# Reading a nanobody interface on FliS

A tryptophan sits amid the helices that form this binding site on the bacterial flagellar protein FliS, with hydrophobic and charged side chains for neighbours. The binder is a nanobody, numbered sequentially rather than by an antibody scheme. Every structure and binding outcome here is computed, not measured.

Target sequence: MVLLFEGAVRFLERARLALESRDTAAFHHNLNRADAILDELLATLDLSQGEIASRLQGIYVFCKRQLADARLARDSAAVARVARWLRELGEAFDAASRTLRSETGAHAPGGAVRA

Starting nanobody: QVQLQESGGGLVQAGGSLRLSCAASGSTDSIDVMGWYRQAPGKEREFVAGIFYDPPMLYADSVKGRFTISRDNAKNTVYLQMNSLKPEDTAVYYCAVALSILAVLSGYSARRIDYWGQGTQVTVSS

Structure prediction before any mutation:
Amino acid sequence: MVLLFEGAVRFLERARLALESRDTAAFHHNLNRADAILDELLATLDLSQGEIASRLQGIYVFCKRQLADARLARDSAAVARVARWLRELGEAFDAASRTLRSETGAHAPGGAVRA
Amino acid sequence: QVQLQESGGGLVQAGGSLRLSCAASGSTDSIDVMGWYRQAPGKEREFVAGIFYDPPMLYADSVKGRFTISRDNAKNTVYLQMNSLKPEDTAVYYCAVALSILAVLSGYSARRIDYWGQGTQVTVSS
Repeated sequence: MVLLFEGAVRFLERARLALESRDTAAFHHNLNRADAILDELLATLDLSQGEIASRLQGIYVFCKRQLADARLARDSAAVARVARWLRELGEAFDAASRTLRSETGAHAPGGAVRA
Repeated sequence: QVQLQESGGGLVQAGGSLRLSCAASGSTDSIDVMGWYRQAPGKEREFVAGIFYDPPMLYADSVKGRFTISRDNAKNTVYLQMNSLKPEDTAVYYCAVALSILAVLSGYSARRIDYWGQGTQVTVSS
């Protein structure tokens, strides 16, 4: 989970750099990679886990819409906002995962972890 | 620093409408979430409505279908259109700002709010 957020942020940062250098192919490529990570996050989401899962679904769907609009408008600020949001989520999940492992002593991190 | 200024409160008869406004000024570039909370006499402050950038929005069950939140990002202003007002809507209404998407994830927990307005009184008479 945390590695997916970090990967998406890295691709979005590369997409912004591609806009600055006017590298259209790199811009679309990096947006495609970030969008694929959002699809993976959505595909692994377990909505039976309650309201937090529904809130995450809404955030991921909104992020995908923002990136679709940013692609058409070449909107670097919109890409930066999505990167910031995904970084914040990644940091929150990383912190919650460390707390859960410390409390349970579990080495298998497959359970659902929520902020 | 973000400063918040509410307006639009007042006295209205049951069944009436009011529109609250809250203008944010100062360091507004990172405002992810704007929203409204309220506190009735003798009660704890409770969530009313929140908006993440534009949209999505979230409403407390008690106001769904009657209240509409909206946001003008160019003016850094959030609005609350309150229709079909009831005496139980009487409260001080507070504008709220969060700088983090975690406010959305928490279901707009008050602990995730970074800045609060001074509040505006709404009184609904029977």

At the start, the binder's CDR1 reaches target R84 and W85, CDR2 lies against F62, and CDR3 runs past I59 and E88. Each mutant is built on the current lead, the best design so far, and compared with it. Substitutions always refer to the binder.

## 1. L99→N

L99 in CDR3 only grazes target R84 and E88. True or false: L99→N binds less tightly than the current lead.

Prediction: False; binding is roughly equal. Asparagine is just as peripheral, which probably explains the tolerance. Binder S106 and R112 pick up target A115 without evident benefit, and the substitution is not kept.

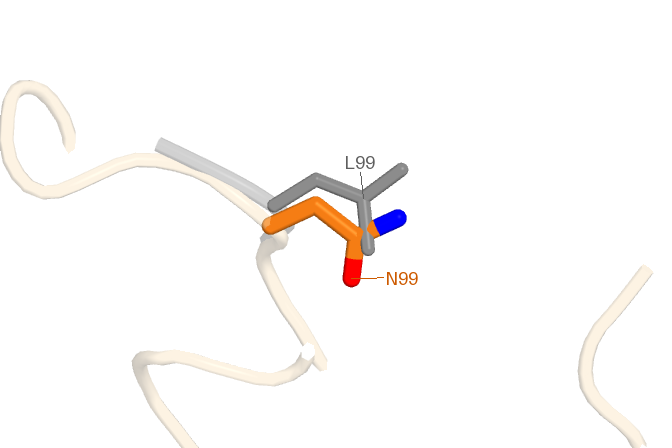
L99→N, with no target residue near enough to draw; close-ups show old side chains gray, new ones orange and target residues blue. Only one of the repeated predictions is pictured each time, with dashes for its possible hydrogen bonds; the text goes by what most predictions agree on, which may be fewer bonds.

## 2. D32→W/S106→E

D32 in CDR1 salt-bridges target R84 and hydrogen-bonds to W85, though it lies near the like-charged E88. S106 in CDR3 brushes target R55. Should D32→W/S106→E be avoided?

Prediction: Yes, modelled binding drops. W32 packs against target R81, R84 and W85 but loses both polar bonds, while E106 stays marginal. The lost bonds are a plausible cause, though the substitutions are not separated.

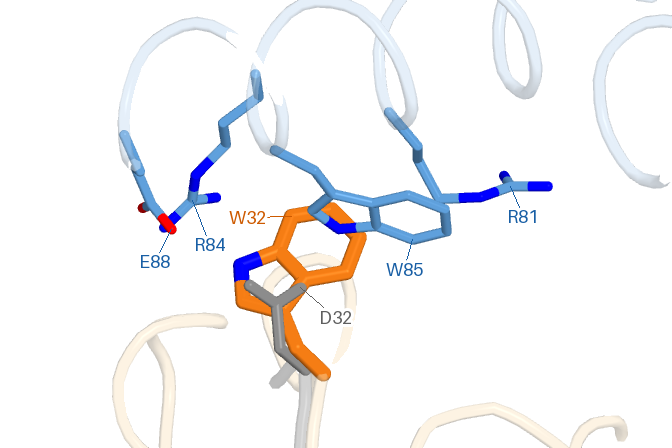
D32→W beside target R81, R84, W85 and E88.

## 3. P55→A

P55 in CDR2 makes glancing contact with target F62. Is P55→A a better binder, a worse binder or equivalent?

Prediction: A better binder. A55 packs against F62, perhaps because removing proline lets the loop resettle. Binder L105 gains packing on target R55, while P56 leaves F62 and S100 loses its hydrogen bond to E88. This mutant becomes the current lead.

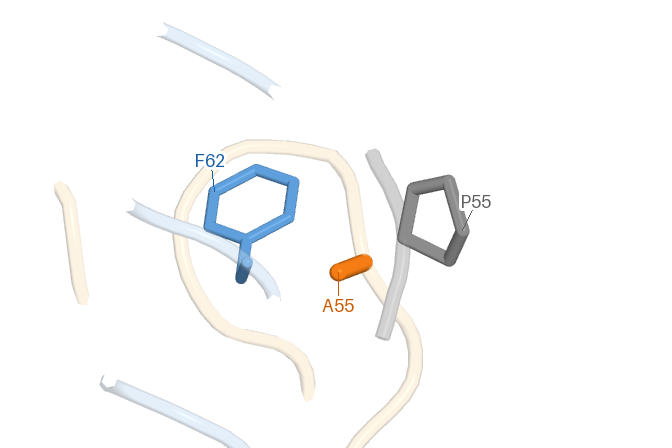
P55→A beside target F62.

## 4. S106→R

Binder S106 lies at the fringe of target R55. Which way does S106→R shift affinity?

Prediction: Neither way; expected affinity is about the same. Arginine also hardly meets R55, probably too little for the like charges to matter. The lead stands.

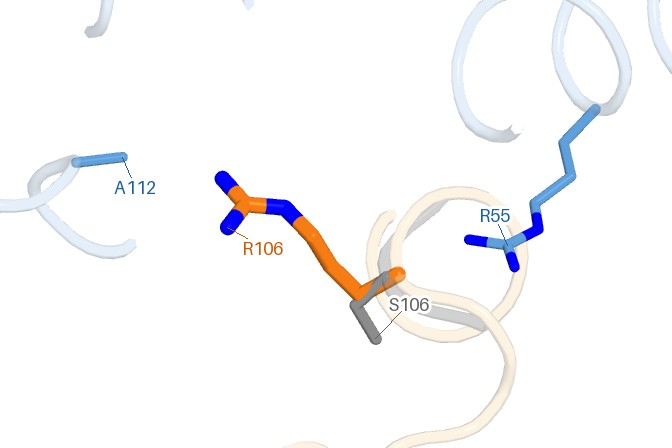
S106→R near target R55 and A112.

## 5. I101→V

I101 in CDR3 rests against target I59, E88 and L89. True or false: I101→V binds less tightly than the current lead.

Prediction: False; it is predicted to bind more tightly. Valine keeps those contacts and adds target W85 and a backbone hydrogen bond to E88. Binder S100 regains its bond to E88, although L105 stops packing on R55. Being one carbon smaller may let valine seat the loop more snugly. V101 is carried forward.

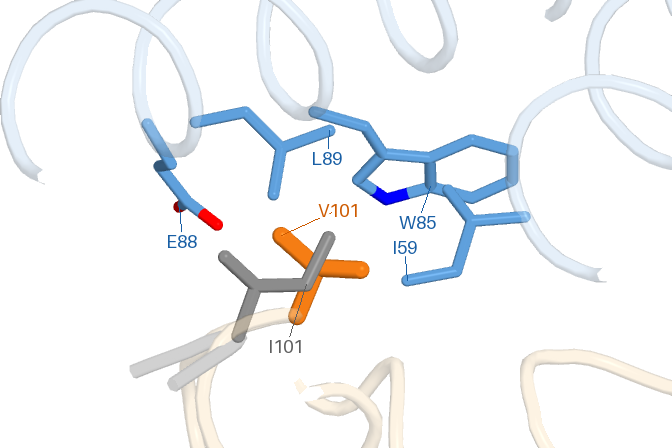
I101→V among target I59, W85, E88 and L89.

## 6. Y53→W

Y53 in CDR2 contacts target F62, R81 and W85 and hydrogen-bonds to R81. Should Y53→W be avoided?

Prediction: Not necessarily; it is computed to be neutral. Tryptophan covers the same residues without the hydrogen bond. New CDR3 contacts with target R84, E88 and V113 may compensate. The lead keeps tyrosine.

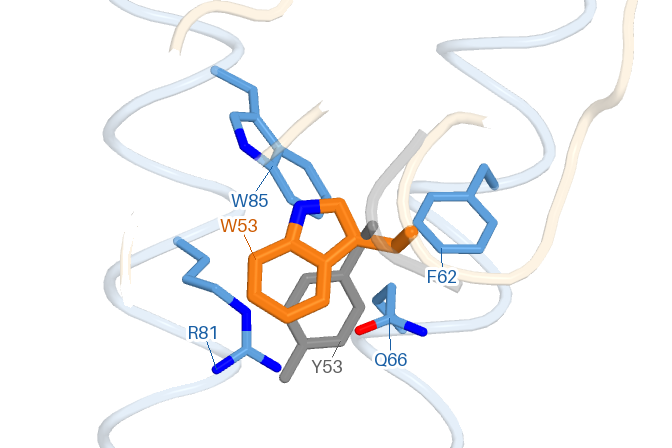
Y53→W near target F62, Q66, R81 and W85.

## 7. S100→Y

S100 in CDR3 hydrogen-bonds to target E88. Is S100→Y better, worse or equivalent?

Prediction: A worse binder. Tyrosine leans on E88 but loses the bond, suggesting that a short hydroxyl side chain suits this carboxylate better than a bulky ring.

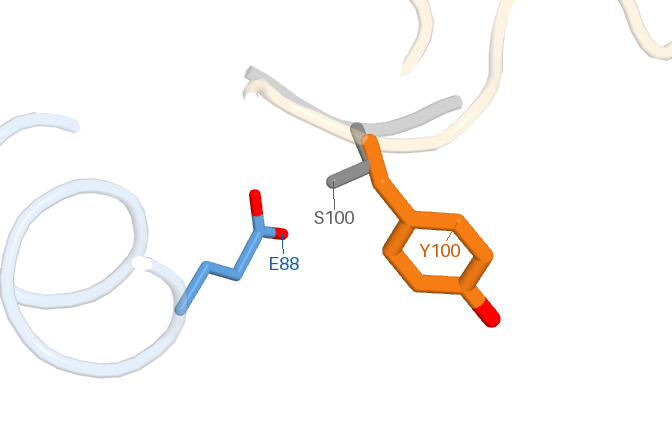
S100→Y beside target E88.

## 8. L105→G

L105 in CDR3 nestles against target I52 and L56, and its backbone hydrogen-bonds to R55. Which way does L105→G shift affinity?

Prediction: Sharply downward in the model. The backbone bond survives, but both hydrophobic contacts vanish. Leucine appears to anchor the loop by covering this nonpolar patch.

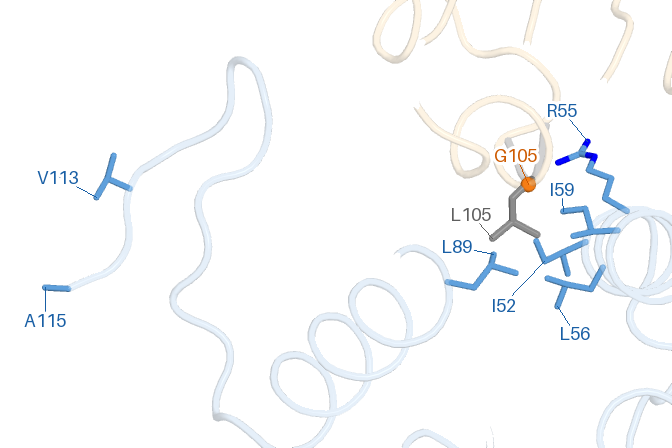
L105→G with target I52, R55, L56, I59 and L89 among the surrounding residues.

## 9. F52→L/Y53→W

In CDR2, F52 and Y53 both contact target F62 and W85, and Y53 also packs and hydrogen-bonds with R81. True or false: F52→L/Y53→W binds less tightly than the current lead.

Prediction: False; modelled binding is tighter. The packing partners remain, and the R81 hydrogen bond goes. Since Y53→W alone is neutral, the gain points to L52, alone or in concert with W53. Leucine may fit the two target rings better, though the contacts do not show why. Both substitutions enter the lead.

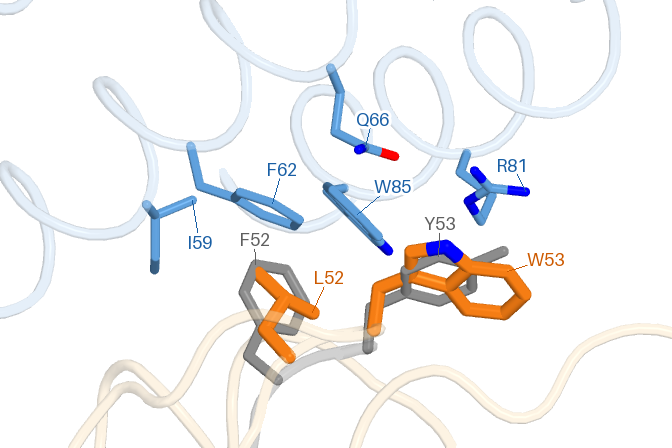
F52→L/Y53→W among target I59, F62, Q66, R81 and W85.

## 10. D32→G/L52→V

Binder D32 salt-bridges target R84 and both bonds to and packs against W85. L52 contacts F62 and W85. Should D32→G/L52→V be avoided?

Prediction: Yes, computed binding falls steeply. G32 has no stable contact, while V52 keeps both partners and binder V33 now meets W85. Losing the aspartate's bonds probably hurts, but valine may share the blame.

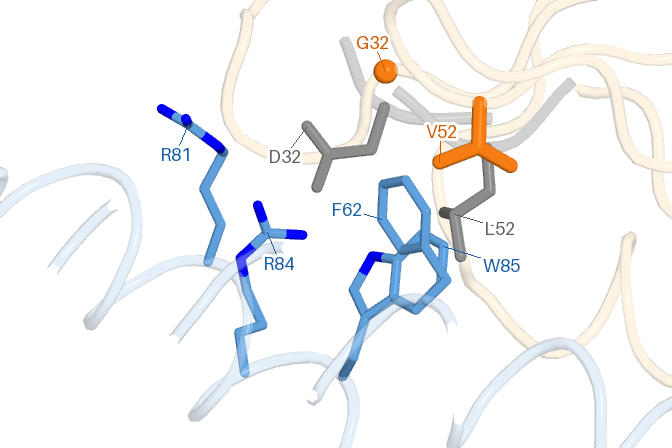
D32→G/L52→V near target F62, R81, R84 and W85.

## 11. L58→I/G107→L

L58 in CDR2 has no persistent target contact, and G107 in CDR3 skims target R55. Is L58→I/G107→L better, worse or equivalent?

Prediction: A much worse binder. I58 reaches R55 and L107 remains marginal, but contacts shift elsewhere. Binder L52, M57 and V101 lose target F62, G58 and L89 respectively, and D32 nears the like-charged E88. New packing by binder D54 and P56 apparently cannot offset this. Either substitution could be responsible.

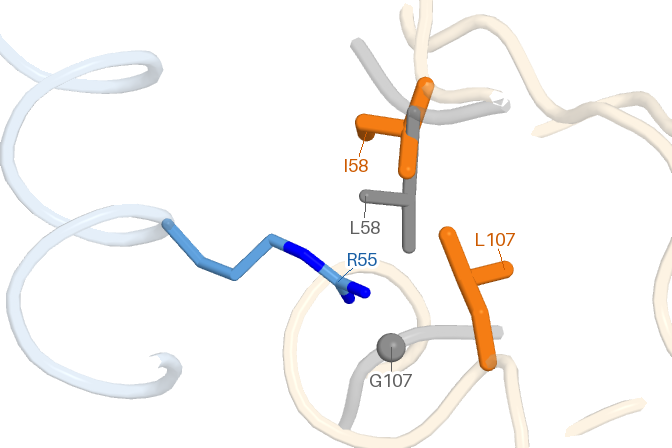
L58→I/G107→L near target R55.

## 12. G107→W

Binder G107 has only fleeting contact with target R55. Which way does G107→W shift affinity?

Prediction: Downward; affinity likely drops. Tryptophan scarcely touches R55, and although binder L58 now packs there, L105 loses its backbone bond to it. Glycine may permit a loop shape that larger residues disturb.

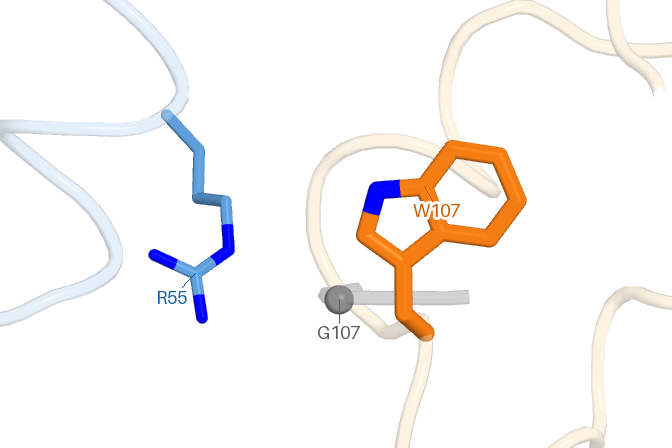
G107→W near target R55.

## 13. G107→D

The lead still has G107 at the edge of target R55. True or false: G107→D binds less tightly than the current lead.

Prediction: True, it is expected to bind less tightly. Aspartate salt-bridges R55 but approaches the target's negative E51, and binder L105 again loses its backbone bond. Loop shape seems to outweigh the new charge pair.

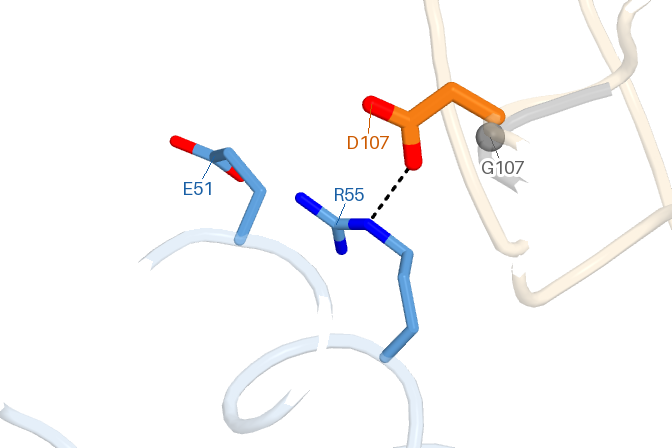
G107→D near target E51 and R55.

## 14. V104→D

V104 in CDR3 lies against target I59. Should V104→D be avoided?

Prediction: Yes, predicted binding weakens. D104 still touches I59 and gains a salt bridge and backbone bond to target R55. Binder M57 and L58 also engage R55, but L105 loses its bond there. Placing a charge against hydrophobic I59 probably adds to the cost.

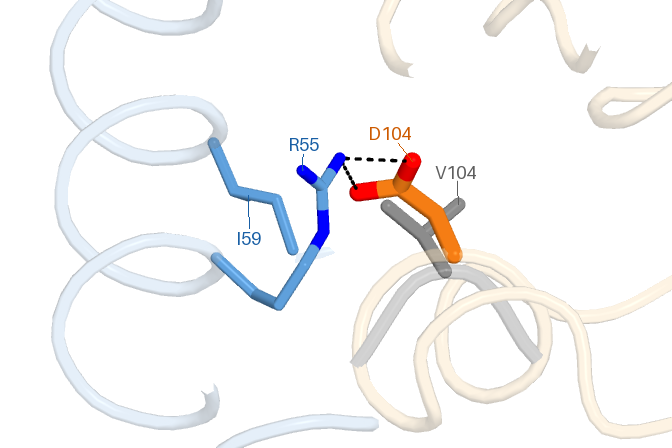
V104→D beside target R55 and I59.

## 15. W53→R

Binder W53 spans target F62, R81 and W85. Is W53→R better, worse or equivalent?

Prediction: Equivalent. Arginine packs against all three despite sharing the charge of R81. Its long chain and flat tip may stand in for a ring. The lead retains W53.

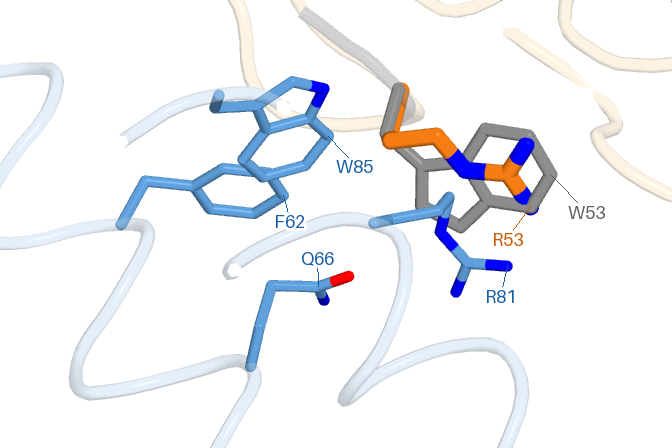
W53→R near target F62, Q66, R81 and W85.

## 16. A55→I/R112→M

A55 in CDR2 sits against target F62, while R112 in CDR3 has no lasting target contact. Which way does A55→I/R112→M shift affinity?

Prediction: Downward; affinity likely falls. I55 still meets F62 and M112 stays off the target, so contacts leave the loss unexplained. Crowding at 55 or a change within the nanobody at 112 could contribute.

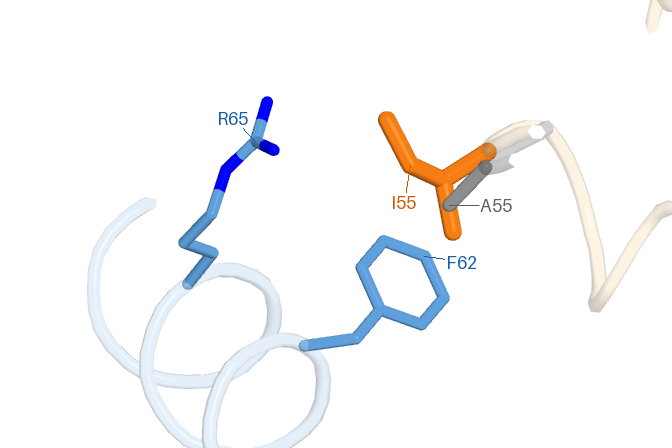
A55→I near target F62 and R65.

## 17. L52→V

Binder L52 packs against target F62 and W85. True or false: L52→V binds less tightly than the current lead.

Prediction: True, modelled binding is weaker. Valine touches both rings but may be too short to fill the space, making leucine a good middle size. The milder loss than in mutant 10 suggests that D32→G contributes there too.

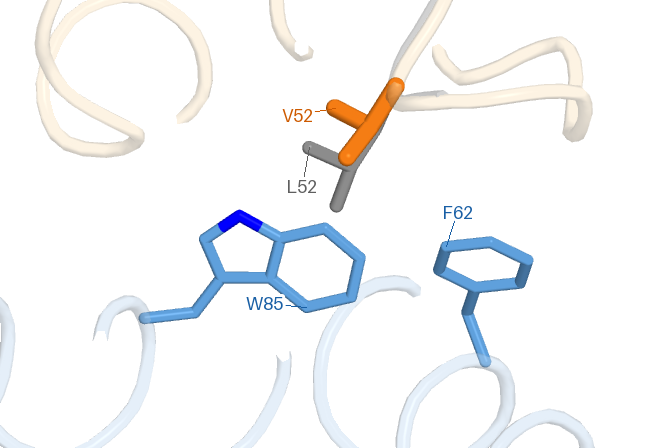
L52→V beside target F62 and W85.

## What FliS asks of a binder

The best design is mutant 9, carrying F52→L/Y53→W/P55→A/I101→V. It is predicted to bind far better than the start, with a confidently modelled interface.

Final nanobody: QVQLQESGGGLVQAGGSLRLSCAASGSTDSIDVMGWYRQAPGKEREFVAGILWDAPMLYADSVKGRFTISRDNAKNTVYLQMNSLKPEDTAVYYCAVALSVLAVLSGYSARRIDYWGQGTQVTVSS

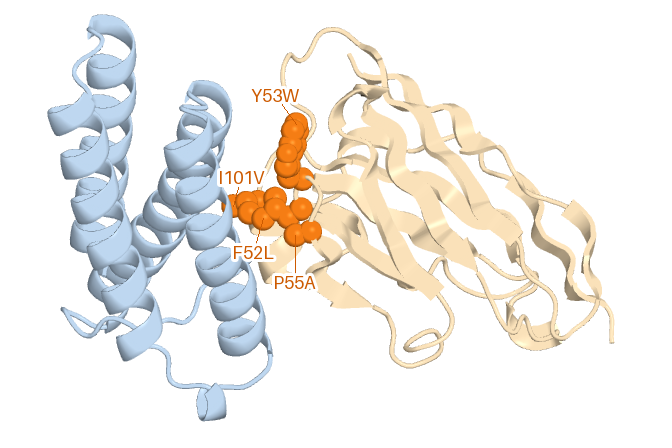
The final complex, with FliS pale blue, the nanobody pale orange and side chains that differ from the start as orange spheres.

The predictions favor well-fitted hydrophobic side chains. Around target F62 and W85, they prefer leucine at binder position 52 and alanine at 55, while 53 accepts tyrosine, tryptophan or arginine. In CDR3, they favor V101 against target I59, W85, E88 and L89, V104 against I59, and especially L105 against I52 and L56.

The favored polar contacts are binder D32 with target R84 and W85, a small hydroxyl at 100 near E88, and the L105 backbone with R55. Positions 99 and 106 tolerate the single substitutions tried. The models argue against shrinking L52 or L105, putting a bulky ring at 100, replacing G107, or adding aspartates at 104 or 107, whose salt bridges to R55 come at the expense of the L105 backbone bond.